# Mutating a helical minibinder against a PolB-like exonuclease domain

The binder covers a largely helical surface, with nonpolar side chains in the middle and charged ones around the rim. That surface belongs to a predicted 3'-5' exonuclease PolB-like domain-containing protein from the Terrabacteria group.

Target sequence, possibly one domain of the protein: MKPILFFDIETTANPDAIALLPEPTAPANYKDADKIAQYITEKKSEQIAQAPLDADLGKVIAISLQSGIECQVEVHLTGDPETKTESDLIRWFWAAFAKADGRSCGYNIIGFDLPYLLRRSFDLGIQVQIQPQLSKFRTEPTTDLMAILYNWGPAKGLKWVCKRYGIKNPLPDLDGSQVANMDPETLRKYAGNDVSLVVELYKRMCGVYLPAINAYQPAFFNR

Starting binder, 64 residues: QEPRKLTEEEAEEMIRQLQEAAALLKELKKKKGKVSSEEYRKAAKQFDKYWKNFRKGRRKKDKQ

Predicted starting complex, target first:
Amino acid sequence: MKPILFFDIETTANPDAIALLPEPTAPANYKDADKIAQYITEKKSEQIAQAPLDADLGKVIAISLQSGIECQVEVHLTGDPETKTESDLIRWFWAAFAKADGRSCGYNIIGFDLPYLLRRSFDLGIQVQIQPQLSKFRTEPTTDLMAILYNWGPAKGLKWVCKRYGIKNPLPDLDGSQVANMDPETLRKYAGNDVSLVVELYKRMCGVYLPAINAYQPAFFNR
Amino acid sequence: QEPRKLTEEEAEEMIRQLQEAAALLKELKKKKGKVSSEEYRKAAKQFDKYWKNFRKGRRKKDKQ
């Protein structure tokens, strides 16, 4: 069986997509010109703040991979010699994903990373050899630690979960909202750290939510 | 021939500036009542300035 691919992506706003956004309009019952202007400015700023999280308005700038528990994390950014463009970076991911026979693990990868990569691949004309399994209530071949830990319900972010359960985060002051302003060295460290946290959380969940690492048990996930 | 590659680099810098201005507005909104309305208004003007500059540089495209 192929080693599971641990991964995480980092995203930022896509200028070309954002340029296509229509101007917001204020509700018809607003009468004060200053209130109307304030509403429009706030709506625009919200669109910009959310753009990295929306695959229609963002783009991928870093991908971190680790093939199995015992390997080292590998991080590539757009602009790296091997991955000069977003297309190069995403093709690198799909190649690793295919080598893993579509087995992957991450935190909210069903809700964010895999759909995001698919949408960007659709936009960029990238062929995907193995389509990810995105159905809820399955733990393979897509092992989404957030979904499993919270039983596909309301969840907390990876950073908070690591703090709550004693998984050390060496970069506690960095988070995804800062990605656009990180220099490449900092972004590389941040992106690699997120995969390391996912791997540690995975190990902690083995034997409880997931089979023990050496176990061969079909129904570890309860129901 | 193709006019300039500088447009893409400029667009990315303009978006980075917009993202910083949006983050500042978000932070000031969280501190509602602890931040003067002049400080909030100044940040809103800065965002609007960056937005207008960005739209001016990226206006045309799908005309065909």

Binder helix 1 lays I15 against target P15 and I18, and L18, Q19 and A22 against target I48. Helix 2 adds the aromatic residues F47, W51 and F54. Every structure and binding outcome here is computed, and nothing is measured. Each trial mutates the baseline, the best binder so far.

## Trial 1: F54→Y

The F54→Y variant is predicted to bind the target far worse. F54, on helix 2, rests against target P15, I18 and A19, while the tyrosine variant cannot be placed reliably. The added hydroxyl probably suits this nonpolar patch poorly. F54 stays.

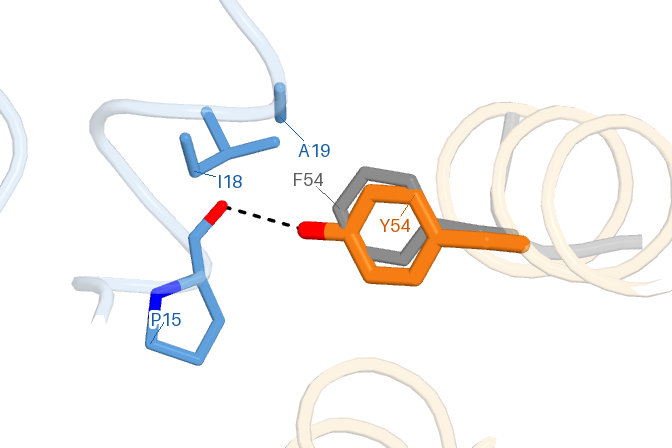
F54→Y beside target P15, I18 and A19, with the old side chain gray, the new one orange and target residues blue. Only one of the repeated predictions is pictured each time, with dashes for its possible hydrogen bonds; the description keeps to bonds found in a majority of the models.

## Trial 2: A44→V/R58→D/D62→P

With A44→V/R58→D/D62→P, the prediction is a looser binder than the baseline. V44 sits more firmly on target T41, but D58 loses arginine's salt bridge to target D16 and its contact with target A19. Position 62 makes no lasting contact either way, and binder W51 and R55 lose hydrogen bonds. Repulsion between the aspartates may contribute. The set is dropped.

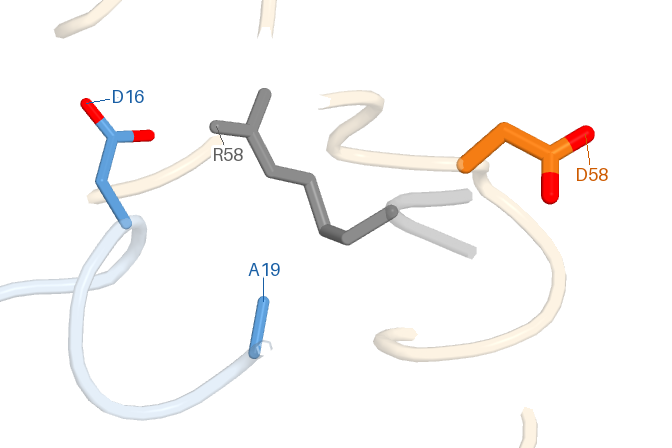
R58→D beside target D16 and A19.

## Trial 3: F47→D

Carrying F47→D, the modelled complex appears far less stable than the baseline. The helix 2 phenylalanine lies across target K44, S45 and I48, and with aspartate no dependable binding arrangement emerges. A short, charged side chain presumably cannot replace the ring's nonpolar cover. F47 stays.

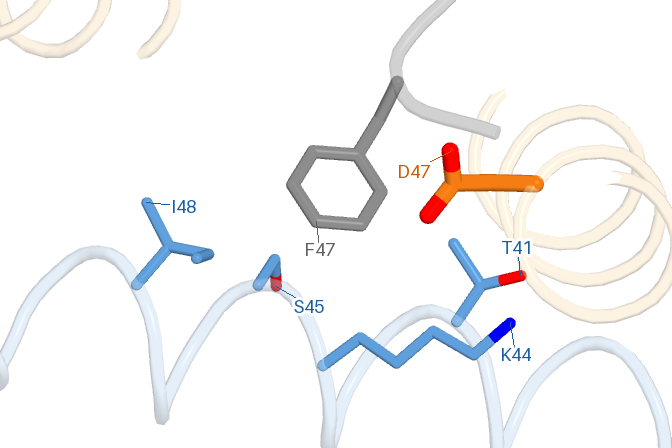
F47→D, overlaid on the baseline pose, with target T41, K44, S45 and I48.

## Trial 4: F47→K/R55→V

In the prediction, F47→K/R55→V renders the binder far less sticky toward the target. It removes both the ring covering target K44, S45 and I48 and the arginine that hydrogen-bonds to the backbone of target L21. The variant's placement is uncertain. Trial 3 casts suspicion on position 47, though valine may share the cost. Neither is kept.

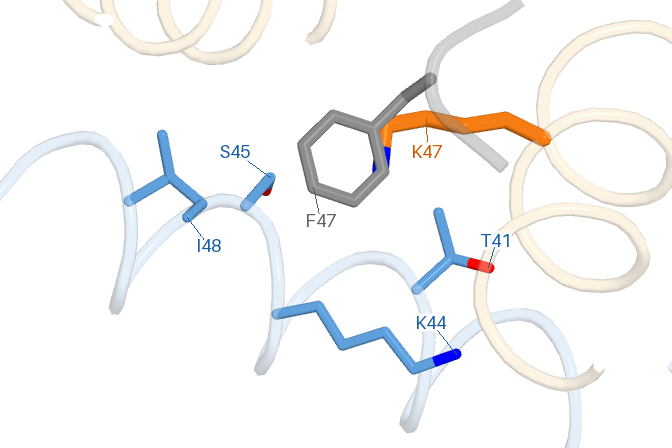
F47→K, overlaid on the baseline pose, with target T41, K44, S45 and I48.

## Trial 5: A23→F/R58→V

The A23→F/R58→V variant is predicted to bind better. On helix 1, F23 reaches target Q178, where alanine has no consistent partner. V58 keeps contact with target A19 but gives up the salt bridge to target D16. Binder R55 gains a hydrogen bond to the backbone of target A19, while binder A11 leaves target P15. Added packing may outweigh the lost charge pair. Both mutations enter the baseline.

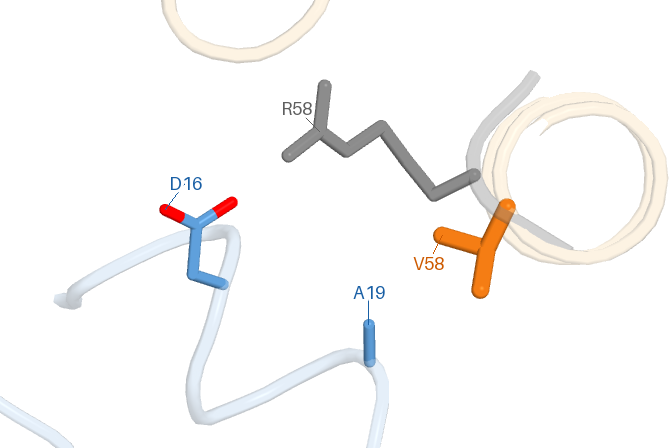
R58→V beside target D16 and A19.

## Trial 6: L25→S/D48→E

The computed outcome for L25→S/D48→E is a far looser binder. L25 only grazes target S45, and serine loses even that. E48 retains aspartate's hydrogen bond and packing with target T41 and adds a salt bridge to target K44. These contacts do not explain the drop; perhaps leucine supports the binder's own fold. The baseline stands.

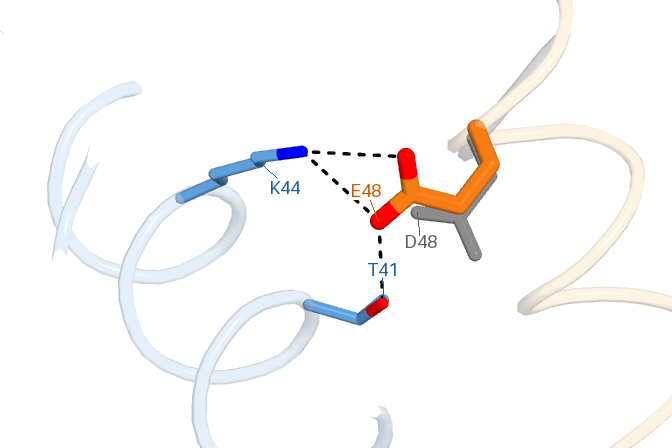
D48→E beside target T41 and K44.

## Trial 7: E20→R/Y40→F

Carrying E20→R/Y40→F, the modelled complex appears about as stable as the baseline. E20 leans on target N181, whereas R20 only brushes target A180 and N181. F40 trades tyrosine's hydrogen bond to target E42 for packing against the same residue, suggesting the hydroxyl is dispensable. Neither mutation is adopted.

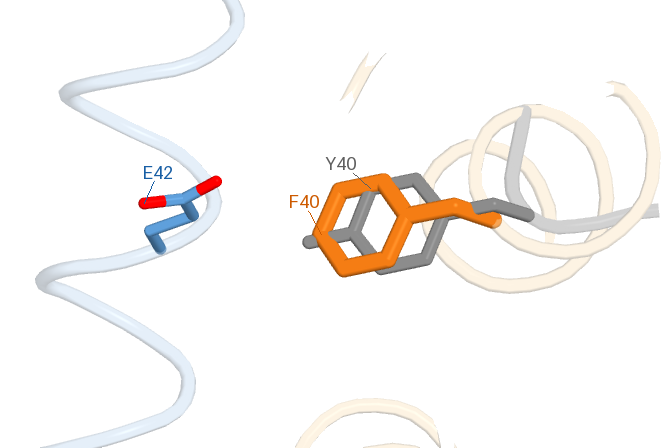
Y40→F beside target E42.

## Trial 8: K29→R

K29→R leaves the binder's predicted stickiness about the same. In the baseline, this helix 1 lysine skims target E42 and E46. Arginine lies against target E42 and hydrogen-bonds to target S45, but competition from water may leave little net gain. K29 stays.

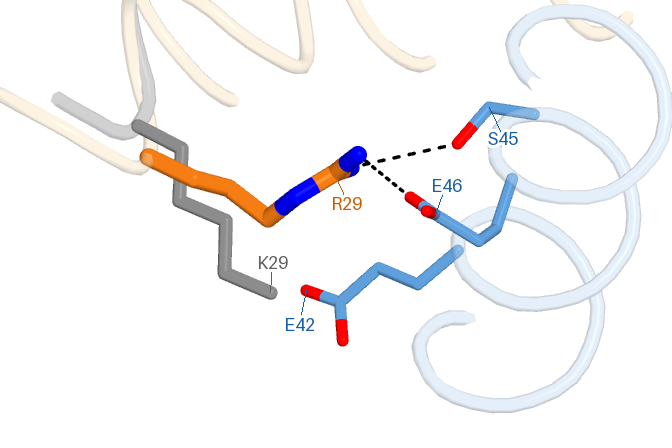
K29→R beside target E42, S45 and E46.

## Trial 9: E20→A/F23→K/F54→Y

The E20→A/F23→K/F54→Y variant is predicted to bind far worse. A20 loses contact with target N181, and K23 exchanges packing against target Q178 for a hydrogen bond to target S177. Y54 still meets target P15 and I18, bonding to the proline's backbone, but leaves target A19. Binder Q19 and R55 lose hydrogen bonds, despite new packing elsewhere. Tyrosine is a plausible cause, given trial 1. All three are dropped.

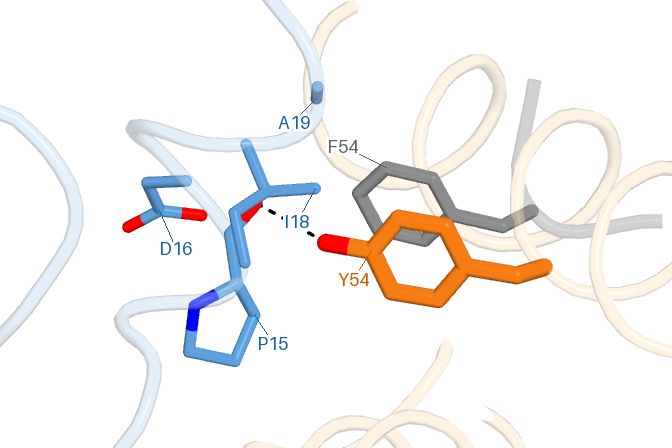
F54→Y beside target P15, D16, I18 and A19.

## Trial 10: E12→F/A44→E/F54→M

With E12→F/A44→E/F54→M, the binder is expected to be far looser than the baseline. F12 forfeits glutamate's salt bridge to target K59 and its contact with target P15, merely grazing target A180. E44 settles against target T41, but M54 only skims target P15 and I18. Losing the charge pair, the ring's fit or both could account for this. The baseline stands.

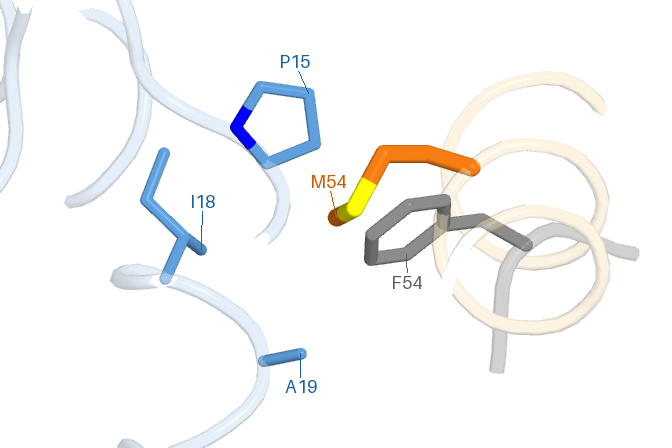
F54→M beside target P15, I18 and A19.

## Trial 11: R55→K

Carrying R55→K, the computed complex appears about as stable as the baseline. Lysine preserves the hydrogen bonds from helix 2 to the backbone of target A19 and L21 but loses the salt bridge to target E23, which therefore seems to add little. R55 stays.

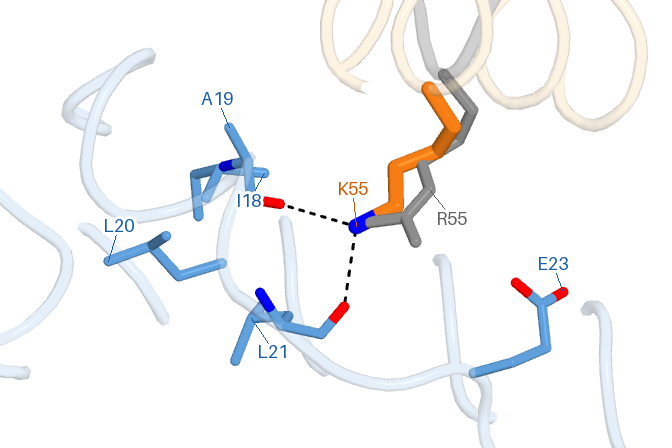
R55→K beside target I18, A19, L20, L21 and E23.

## Trial 12: R55→F

In the model, R55→F renders the binder stickier toward the target. Arginine's backbone hydrogen bonds and salt bridge give way to a ring resting on target I18 and A19. This probably extends the nonpolar cover supplied by neighbouring binder F54. F55 joins the baseline.

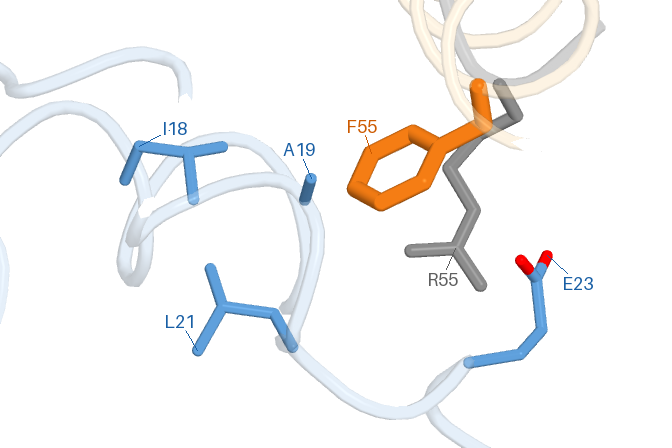
R55→F beside target I18, A19, L21 and E23.

## Trial 13: F47→Q

The F47→Q variant is predicted to bind far worse. Glutamine still touches target K44 and hydrogen-bonds to target S45 and the backbone of target T41, but loses target I48. Binder Q19 also loses its hold on target T12, A13 and A180. The new polar contacts apparently cannot repay the lost packing. F47 stays.

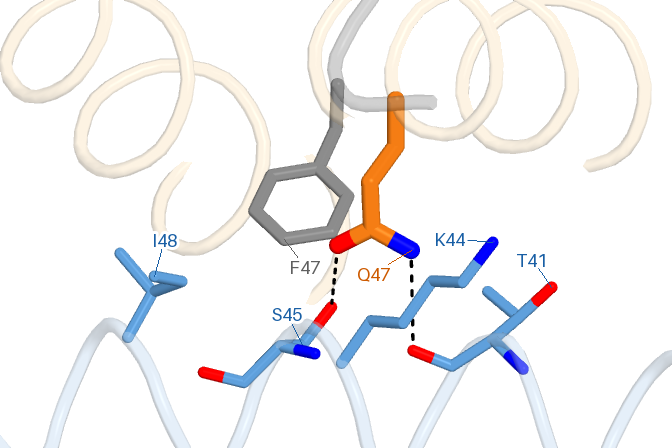
F47→Q beside target T41, K44, S45 and I48.

## Trial 14: E12→D/Q19→L/A44→L

For E12→D/Q19→L/A44→L, the prediction is a tighter binder. D12 keeps the salt bridge to target K59 while leaving target P15. L19 gives up a hydrogen bond to target T12, retains target A13, I48 and A180, and adds target P52. L44 lies against target Q38 and T41, where alanine scarcely reaches the threonine.

Binder A22 and F23 also gain target A49, while F23 leaves target Q178 and binder K29 and D48 lose polar contacts. Broader nonpolar packing is a likely reason for the gain, though no single mutation can be credited. All three enter the baseline.

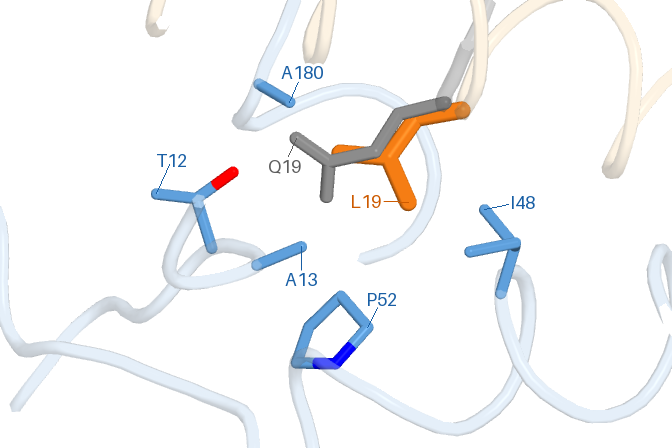
Q19→L beside target T12, A13, I48, P52 and A180.

## Trial 15: L25→I/F55→K

Carrying L25→I/F55→K, the modelled complex appears about as stable as the baseline. I25, like leucine, just brushes target S45. K55 replaces packing against target I18 and A19 with a hydrogen bond to the latter's backbone. Binder L44 gains target E42 and binder W51 gains target I18, possibly offsetting the missing ring. Phenylalanine's advantage in trial 12 may thus depend on context. The baseline stands.

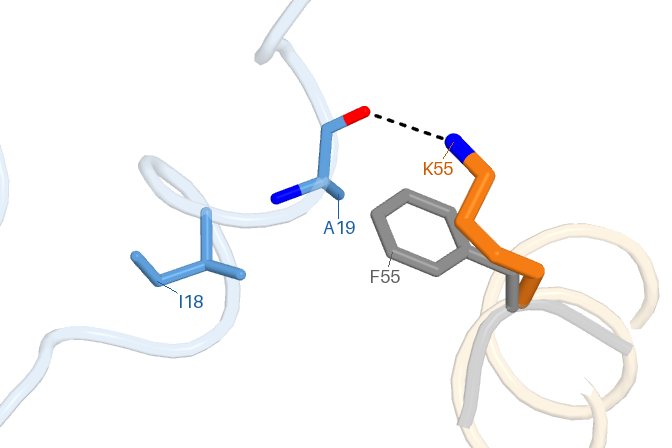
F55→K beside target I18 and A19.

## Trial 16: K26→H/Y40→N/F47→W

K26→H/Y40→N/F47→W is predicted to make the binder far less sticky. In the baseline, K26 grazes target Q50, Y40 hydrogen-bonds to target E42, and F47 fits among target T41, K44, S45 and I48. The variant has no trustworthy placement from which to read contacts. Tryptophan may be too bulky, but its effect is not isolated. The set is dropped.

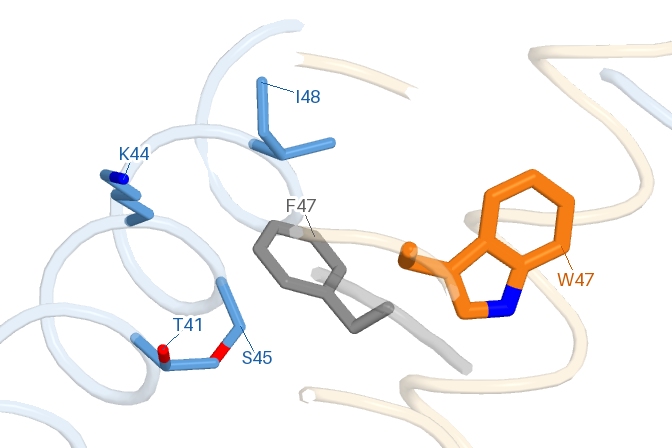
F47→W, overlaid on the baseline pose, with target T41, K44, S45 and I48.

## Trial 17: E20→I/K61→R

The E20→I/K61→R variant is predicted to bind about as well as the baseline. I20 rests on target A180 and N181, where glutamate only lightly meets the asparagine. R61 loses lysine's salt bridge to target D16. The effects may cancel, or both may be small. Neither mutation is kept.

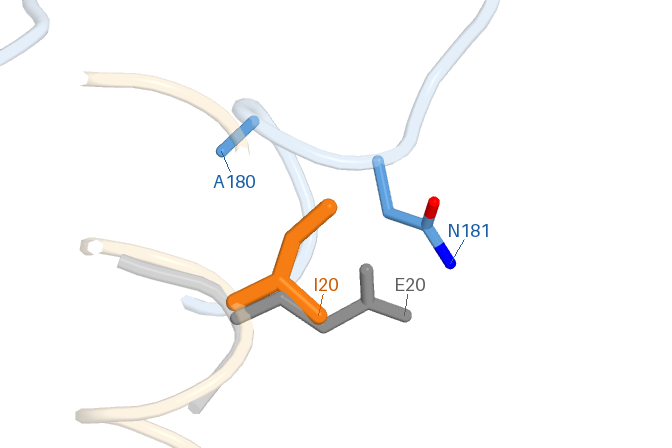
E20→I beside target A180 and N181.

## The final design

The best design is the trial 14 baseline, carrying E12→D/Q19→L/A23→F/A44→L/R55→F/R58→V. It is predicted to bind far better than the starting binder, and its interface is modelled with confidence.

Final binder: QEPRKLTEEEADEMIRQLLEAAFLLKELKKKKGKVSSEEYRKALKQFDKYWKNFFKGVRKKDKQ

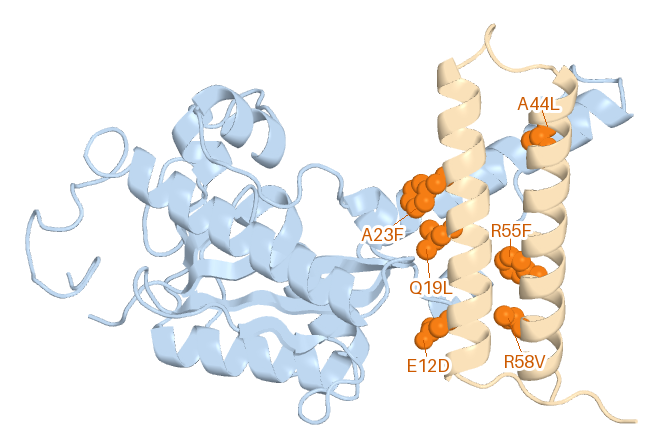
The final complex, with the target pale blue, the binder pale orange and side chains that differ from the start as orange spheres.

## What this target wants from a binder

The predictions favor nonpolar cover over two patches. Around target I48, they favor phenylalanine at binder position 47, supported by binder L18, A22 and W51. Over target P15, I18 and A19, they favor phenylalanine at binder position 54, alongside binder I15. Phenylalanine at 55 improves on arginine, although a lysine variant keeps pace in a later background.

On the binder, leucines at 19 and 44, phenylalanine at 23 and valine at 58 are favored as parts of combinations. Glutamate or aspartate at 12 maintains the salt bridge to target K59, while binder positions 20 and 29 appear tolerant of some change.

The predictions argue against replacing binder F47 or F54, even with the other aromatics tried, and more tentatively against a small polar residue at 25. Extra hydrogen bonds or salt bridges do not by themselves signal better predicted binding, especially when they displace central nonpolar packing.